# Mutating a minibinder against a Salmoninae CARD domain-containing protein

Our target is a CARD domain-containing protein from Salmoninae.

Target sequence: MSFDSAEKQLHSVRKDFVDRVSKSVVDDLLDGLLQQKVINNHEMETVKVIPERAEKAREVIDMVLRKGAVSCLIMKTLLVELDPFLCTTLVLKWSFSQTLQNRHLKLTIQETQVVLLGFYRQ

Starting binder: PLSEDEVLKIEKALKKDVDELVREQGYDDIKILLREDPDTGDWALTFRLTKDGGVKRRLNIILEDGALTDEAKRMMREAMIEQIKKPWNQ

A model of the two together, with the target as the first chain:
Amino acid sequence: MSFDSAEKQLHSVRKDFVDRVSKSVVDDLLDGLLQQKVINNHEMETVKVIPERAEKAREVIDMVLRKGAVSCLIMKTLLVELDPFLCTTLVLKWSFSQTLQNRHLKLTIQETQVVLLGFYRQ
Amino acid sequence: PLSEDEVLKIEKALKKDVDELVREQGYDDIKILLREDPDTGDWALTFRLTKDGGVKRRLNIILEDGALTDEAKRMMREAMIEQIKKPWNQ
């Protein structure tokens, strides 16, 4: 799976992300994006002050989409950790997926592609 | 409904159960997060396996349409163990 694939995947889920993501997840996402240096403090503050949830969500995903494929893969990775339920409902490609079910319960096991976070280790 | 303290106890017990296996498989550590979706009541067990300061594998186990019963916890633990045992590039 190439980095170009991550950009297309994130773009394809834009509407569903905007429709479903919570303000608290967006704020946590901003913190993660800042920590990973995808955004700077000015960009984070610009989004953080937006009061309306959907507008806030539009601004963060559009900002990340403009920054290119590596930034999109980082956002996808953060979303998996921050809101695994949203990622289950979004059409995101998994490197592995399996469902285990009996008469009482249903488990879905998903593994995501790993970003090479080592380029920020220095 | 489970309190934050009860969730934390489950996370710690799961980590204790698998710490030795994680190291046997060649990882340095595992980070585990158990969360309930307030909208649906679904549960997610998220974990990442690390080596040399980098995340090598990242997984979710989602329990759909069910309470976090003893059976559900057992099945989630066994699924996590099965995933940890999978071969990976070290």

However plausible they look, the structures and binding outcomes I describe are computed, not measured.

## R57Q

In this model, R57Q appears to leave the binder worse at binding the target. The binder's Arg57, on its third strand, forms a salt bridge with the target's Glu111. Neutral glutamine cannot keep that pairing, and the mutant has no reliable predicted placement. I infer that the starting design leans on this arginine, and that design remains our incumbent, the best so far.

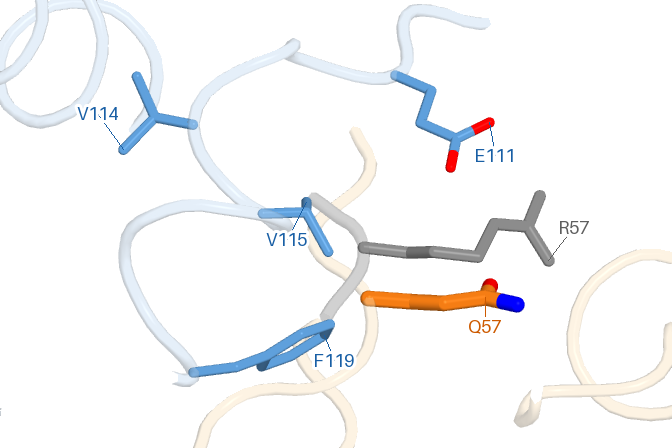
R57Q, with the old side chain gray, the new one orange, and target residues Glu111, Val114, Val115 and Phe119 blue. The close-ups each come from a single predicted structure, whose polar contacts are dashed; some don't hold up in repeat predictions, and the text doesn't count them.

## W43D and N60Y

I'd call W43D with N60Y a predicted loser for binding. The binder's Trp43, on strand two, only grazes the target's Phe85, while its Asn60 pairs backbone to backbone with the target's Gln110. The mutant no longer docks convincingly. Aspartate is a poor strand former and tyrosine adds bulk, so either could be responsible. We keep neither.

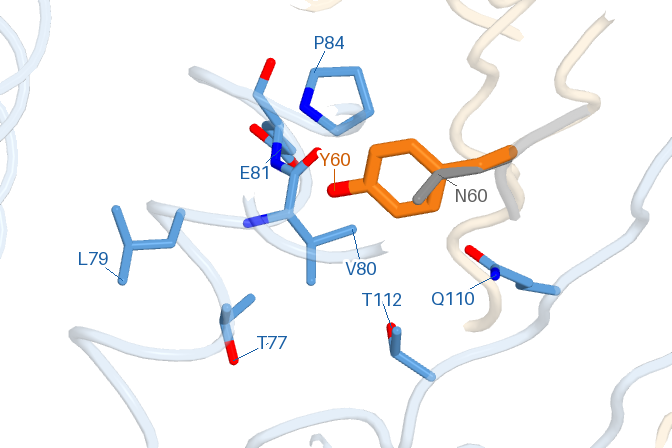
N60Y laid onto the earlier design's pose, near target Val80, Glu81, Pro84 and Gln110.

## K56W and R57K

The K56W, R57K mutant may well bind less tightly than the incumbent, the prediction says. On strand three, the binder's Lys56 just brushes the target's Val114, and its Arg57 pairs with the target's Glu111. Lysine preserves the charge at 57, yet no dependable complex emerges. Perhaps charge alone is insufficient, or perhaps the tryptophan interferes. The incumbent stays.

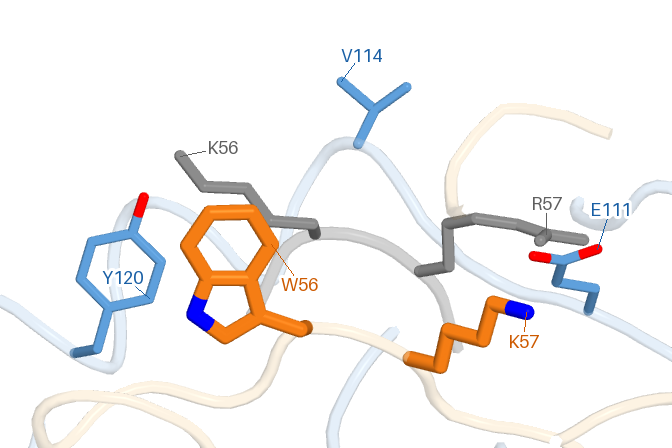
K56W and R57K beside target Glu111, Val114 and Tyr120.

## D42V

Mutant D42V behaves as a compromised binder in the calculation. The binder's Asp42, on strand two, rests against the target's Phe85. You might expect valine to suit an aromatic ring better, but the model cannot place this mutant with confidence. The contacts don't explain why, and we keep aspartate.

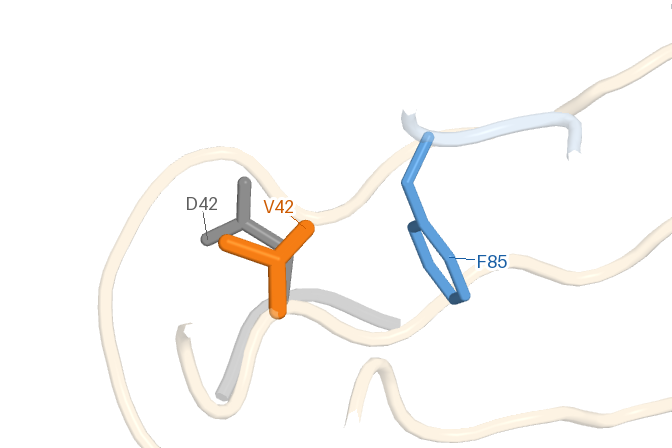
D42V beside target Phe85.

## D65E

In this model, D65E appears to leave binding no better or worse. The binder's Asp65 lies in a loop with no consistent target contact, and glutamate finds none either. The same charge on a slightly longer side chain seems to matter little here, so the incumbent stands.

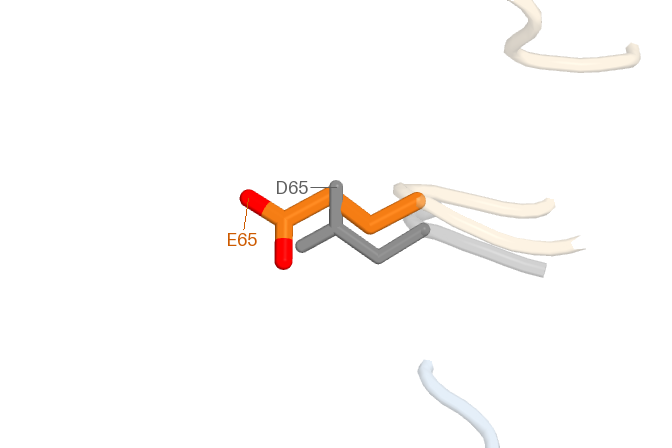
D65E, with no target residue close enough to draw.

## R35G, A44L, A79S and K86R

I'd call R35G, A44L, A79S and K86R together a loser for predicted binding. The binder's Arg35, on strand one, hydrogen-bonds to the backbone of target Glu81 and Leu82. Its Ala44 sits against target Pro84 and Phe85, its helical Ala79 meets target Ile109, and its loop residue Lys86 skims target Phe96.

The mutant has no trustworthy pose. Glycine removes the hydrogen-bonding side chain, and leucine may crowd an alanine-sized space, but I can't apportion blame. We drop the set.

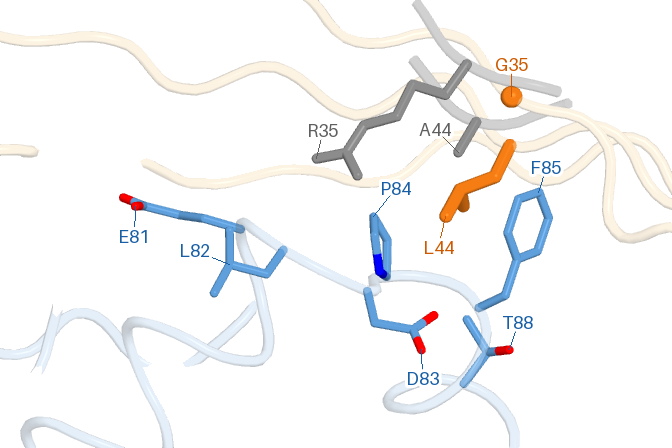
R35G and A44L near target Glu81, Leu82, Pro84 and Phe85.

## R57D

Taken alone, R57D is predicted to bind less tightly than the incumbent. Where the binder's arginine complements the target's Glu111, we now have a short acid, and no convincing complex. Repulsion could contribute, although neutral glutamine also loses in this background, so the missing arginine is the simpler inference. The incumbent holds.

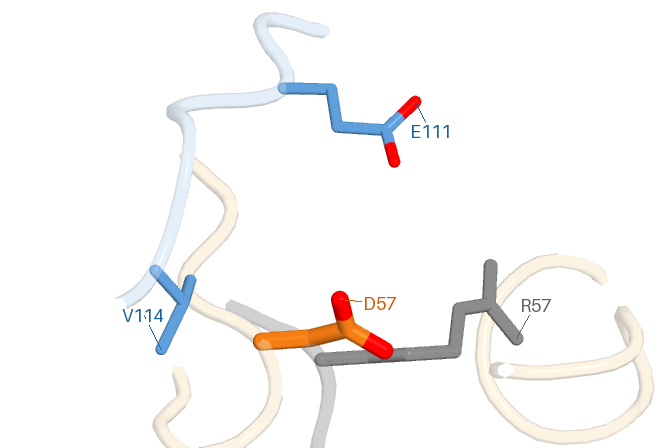
R57D beside target Glu111 and Val114.

## G53Y, L59R, I61M and A79M

The mutant carrying G53Y, L59R, I61M and A79M comes out as a weaker binder in the model. The binder's Gly53 is a loop residue without a regular partner. On strand three, its Leu59 leans on target Glu111 and its Ile61 on target Leu107 and Ile109, the latter shared with binder Ala79. Adding a charge and flexible methionines may unsettle this largely hydrophobic cluster, but with the docking uncertain I can't single out a cause. Nothing carries forward.

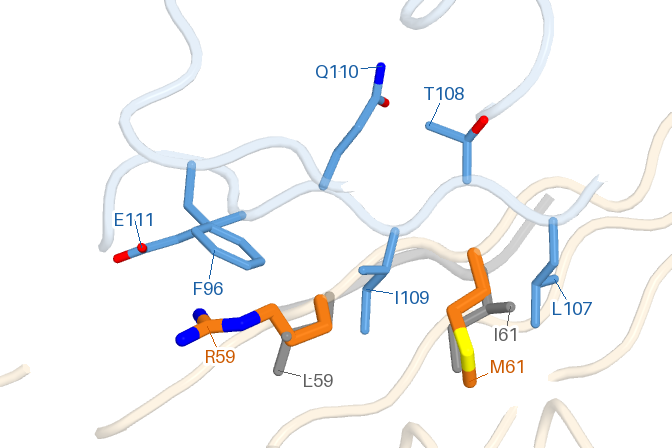
L59R and I61M near target Phe96, Leu107, Ile109 and Glu111.

## G54Y, I62S, L63W and M75W

In this model, G54Y, I62S, L63W and M75W appear to leave the binder worse off. The binder's Gly54 has no lasting contact, while its Ile62 pairs with the backbone of target Thr108. Its Leu63 and helical Met75 both press on target Leu107, with the methionine also reaching target Leu105. The mutant finds no secure placement. The tryptophans may overfill that space, or serine may weaken the strand; we discard them all.

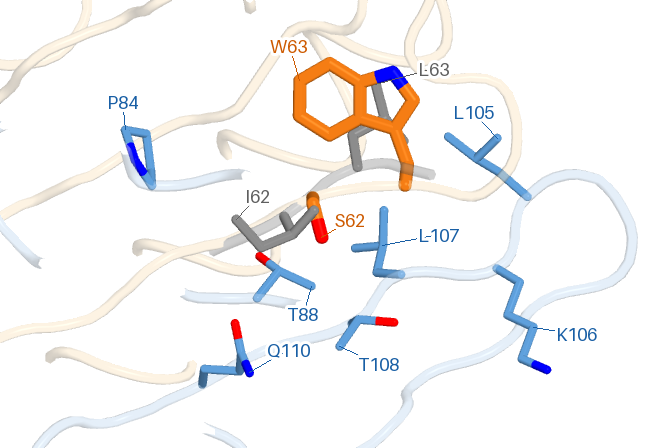
I62S and L63W near target Leu105, Lys106, Leu107 and Thr108.

## R48P

I'd call R48P a loser for modelled binding. The binder's Arg48, on strand two, makes a salt bridge with the target's Glu81, and with proline there the complex is no longer well defined. Proline removes both the charge and the backbone amide hydrogen, so the damage could be to the interface, the fold, or both. Arginine stays.

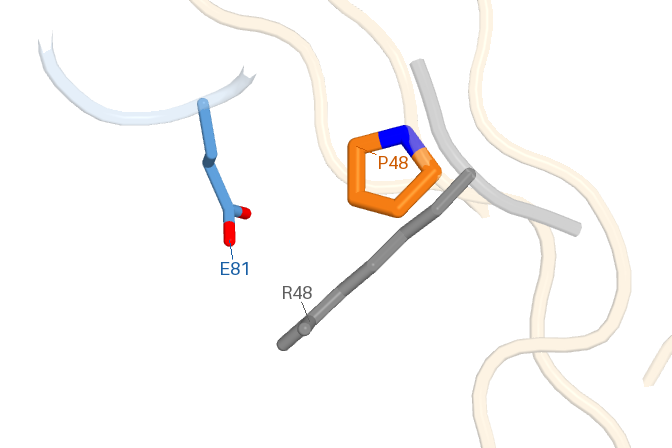
R48P beside target Glu81.

## R23K, D37N, L63I and E64V

Taken together, R23K, D37N, L63I and E64V may well tighten binding over the incumbent, by this prediction. Binder position 23, on the first helix, has no steady contact either way. The binder's Asn37 still touches target Phe85, and its Ile63 still touches target Leu107. Its Val64 keeps the backbone bond to target Lys106, but gives up glutamate's packing and salt bridge there, plus a hydrogen bond to target Thr108. The binder's Met76 also leaves target Leu107.

So the contacts don't explain the gain. Perhaps beta-branched isoleucine and valine steady strand three, or a neutral residue suits position 37. The whole set goes into the new incumbent.

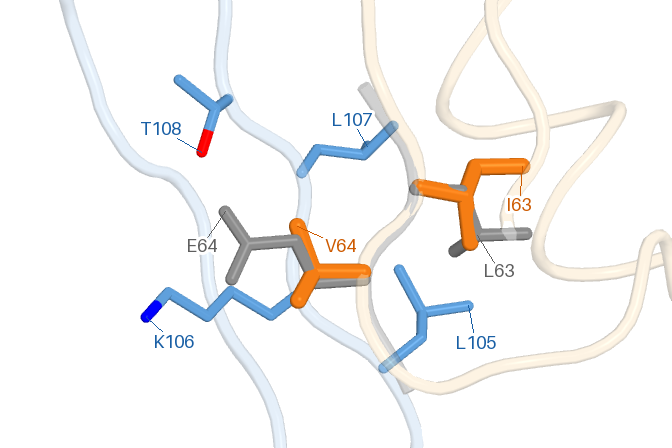
E64V and L63I beside target Leu105, Lys106, Leu107 and Thr108.

## N37M, W43T, R57N and N60F

The N37M, W43T, R57N and N60F mutant behaves as a severely compromised binder in the calculation. In the incumbent, binder Asn37 lies against target Phe85, which binder Trp43 scarcely reaches. Binder Arg57 pairs with target Glu111, and binder Asn60 touches target Pro84 while bonding to the backbone of target Gln110. No credible pose survives. An aromatic at 60 is again a suspect, though not an isolated one, and we keep the incumbent.

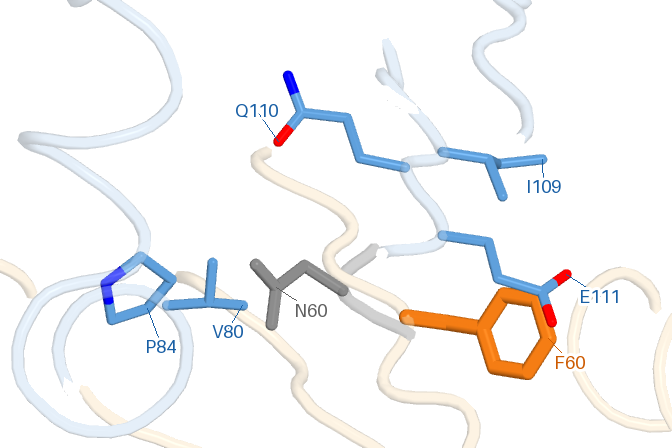
N60F laid onto the earlier design's pose, near target Val80, Pro84 and Gln110.

## R57Q

In this model, R57Q on the present incumbent appears to leave the binder far better at binding the target. The salt bridge from position 57 to target Glu111 goes, the pose shifts, and binder Gln57 pairs with the backbone of target Val114. The binder's Lys31 and Leu33 now reach target Glu81, the lysine through a salt bridge. Meanwhile its Asp42 leaves target Phe85, and its Arg58 stops resting on target Thr77 and Glu81.

Notice that binder Ile63 now faces target Phe85 and Thr88 and pairs with target Thr108. I read that as strand three slipping by one residue. The same mutation loses in the starting design, so the intervening mutations presumably make this arrangement accessible. This is our new incumbent.

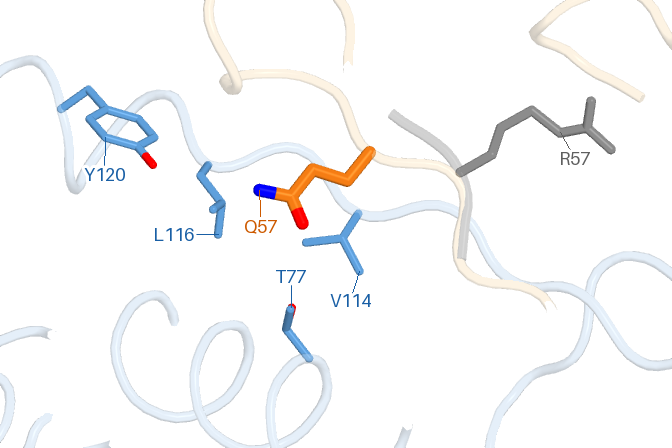
R57Q, with the old binder laid onto the new pose, near target Thr77, Val114, Leu116 and Tyr120.

## E71Q

I'd call E71Q neutral for predicted binding. The binder's Glu71, on the second helix, hydrogen-bonds to target Asn102 and lies against target His104 and Leu105. Glutamine makes only glancing contact with them, which suggests these interactions contribute little overall. The incumbent keeps glutamate.

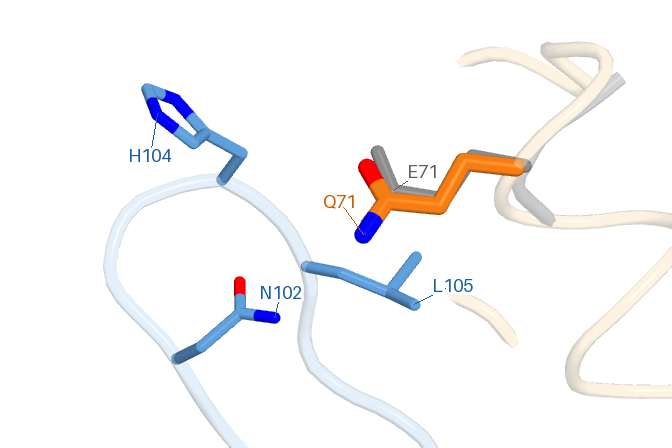
E71Q beside target Asn102, His104 and Leu105.

## W88H

On its own, W88H is expected to bind less tightly than the incumbent. The binder's Trp88, in a loop near the chain's end, nestles against target Gln113 and makes a backbone hydrogen bond with it. Histidine hardly reaches that residue. The larger ring probably helps hold the loop against the target, and we retain it.

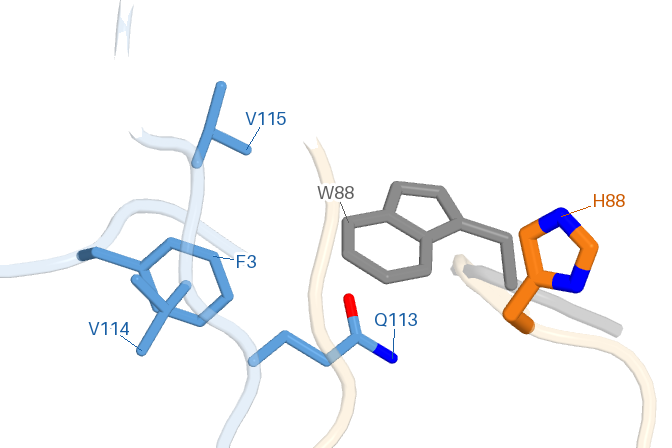
W88H near target Phe3, Gln113, Val114 and Val115.

## N37D

Mutant N37D behaves as a much poorer binder in the model. This restores the starting residue on strand one, and it still touches target Phe85, but the pose moves. Binder Gln57 gains contacts with target Thr77 and Thr112. However, binder Lys31 loses its packing against target Glu81, binder Arg35 comes off target Pro84, and binder Val55 loses its backbone bond to target Leu116.

Asparagine and aspartate are nearly the same size, so I infer that negative charge is unwelcome beside this aromatic patch. Asn37 stays in the binder.

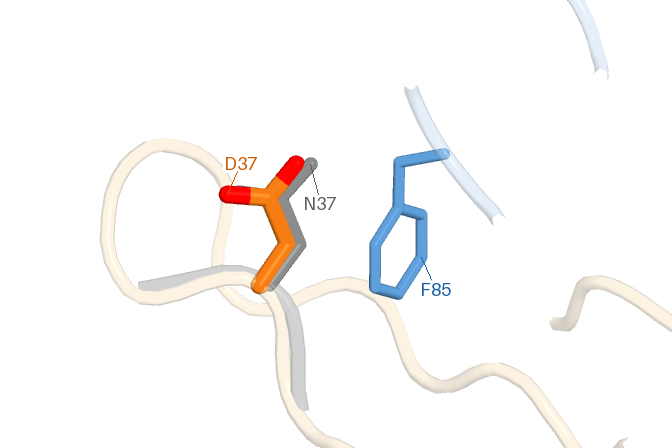
N37D beside target Phe85, with the old binder laid onto the new pose.

## I32M and I63K

In this model, I32M with I63K appears to improve binding. Binder position 32, on strand one, has no persistent target contact before or after. Binder Lys63 does what isoleucine does, lying against target Phe85 and Thr88 and pairing with the backbone of target Thr108. Lysine's long hydrocarbon stem can plausibly supply that packing while its charge stays in water.

Elsewhere, binder Arg35 gains target Phe85, binder Asn60 hydrogen-bonds to target Glu111, and binder Asp65 forms a salt bridge with target Lys106. The binder's Lys31 and Leu33 let go of target Glu81. I can't credit either mutation separately, and both enter the incumbent.

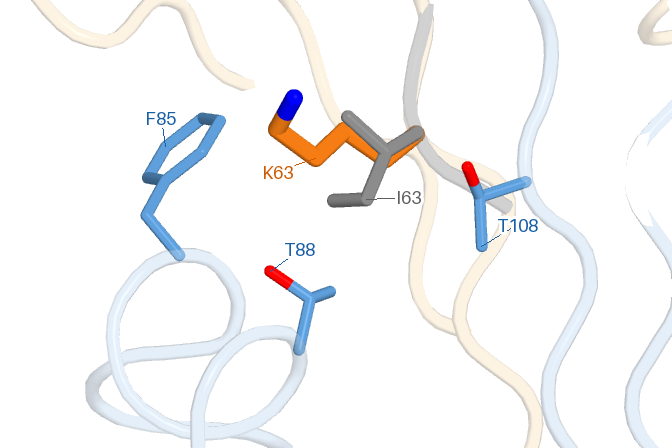
I63K beside target Phe85, Thr88 and Thr108.

## N60Y

I'd call N60Y a heavy loser for predicted binding. The binder's Asn60 touches and hydrogen-bonds to target Glu111, whereas tyrosine settles against target Val115 and Leu117 in a displaced pose. New contacts appear, including a salt bridge from binder Lys31 to target Glu81. But binder Arg35 leaves target Phe85, binder Thr46 trades target Pro84 for Val80, and binder Val55 loses its backbone bond to target Leu116. The ring seems not to fit the incumbent's arrangement, so asparagine stays.

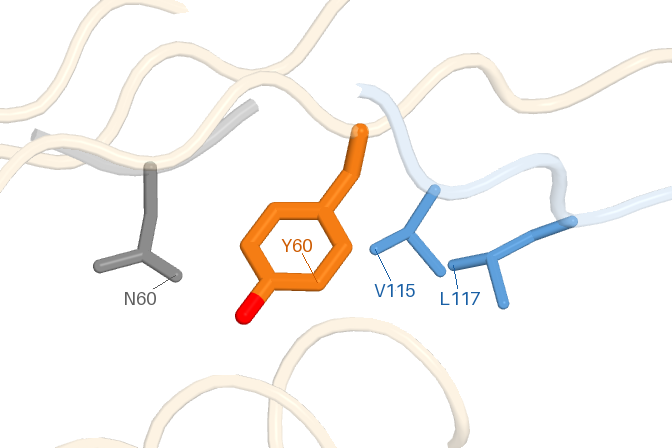
N60Y near target Val115 and Leu117, with the old binder laid onto the new pose.

## R23K, I32M, D37N, R57Q, L63K and E64V together

The best design overall is the incumbent that I32M and I63K give us. It carries these six changes and is predicted to bind far better than the start, with a confidently modelled interface.

Final binder: PLSEDEVLKIEKALKKDVDELVKEQGYDDIKMLLRENPDTGDWALTFRLTKDGGVKQRLNIIKVDGALTDEAKRMMREAMIEQIKKPWNQ

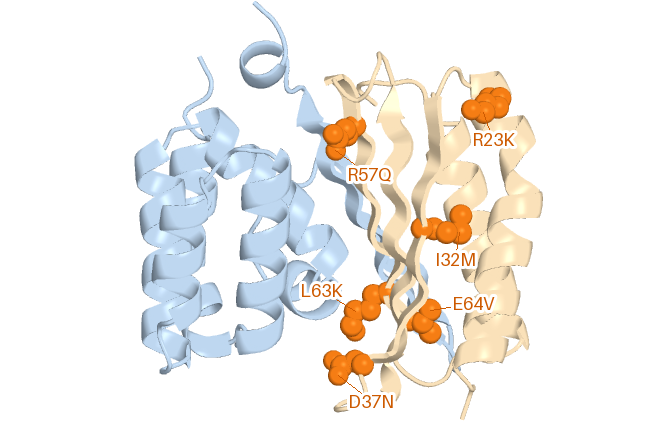
The whole final complex, with the target pale blue, the binder pale orange, and side chains that differ from the start as orange spheres.

So what does this target want? The predictions favor a strand paired along its own, with binder positions 55, 57, 59, 61, 63 and 65 bonding to the backbone of target Leu116, Val114, Thr112, Gln110, Thr108 and Lys106. They favor hydrophobic side chains on both faces of that strand. The binder's Leu59 and Ile61 meet the target helix around Val80, while its Ile62 and Val64, with helical Met75 and Ala79, cover target Leu107 and Ile109.

Around target Pro84 and Phe85, the favored binder offers Arg35, a neutral Asn37, a small Ala44 and the long Lys63. Its Arg48, Arg58 and Asp65 complement the charges of target Glu81, Glu111 and Lys106. Single mutations most directly support asparagine at binder positions 37 and 60, tryptophan at 88, and glutamine at 57, though that glutamine helps only in a suitable background.

In the binder, the predictions argue against aspartate at 37, proline at 48, an aromatic ring at 60 and the smaller histidine at 88.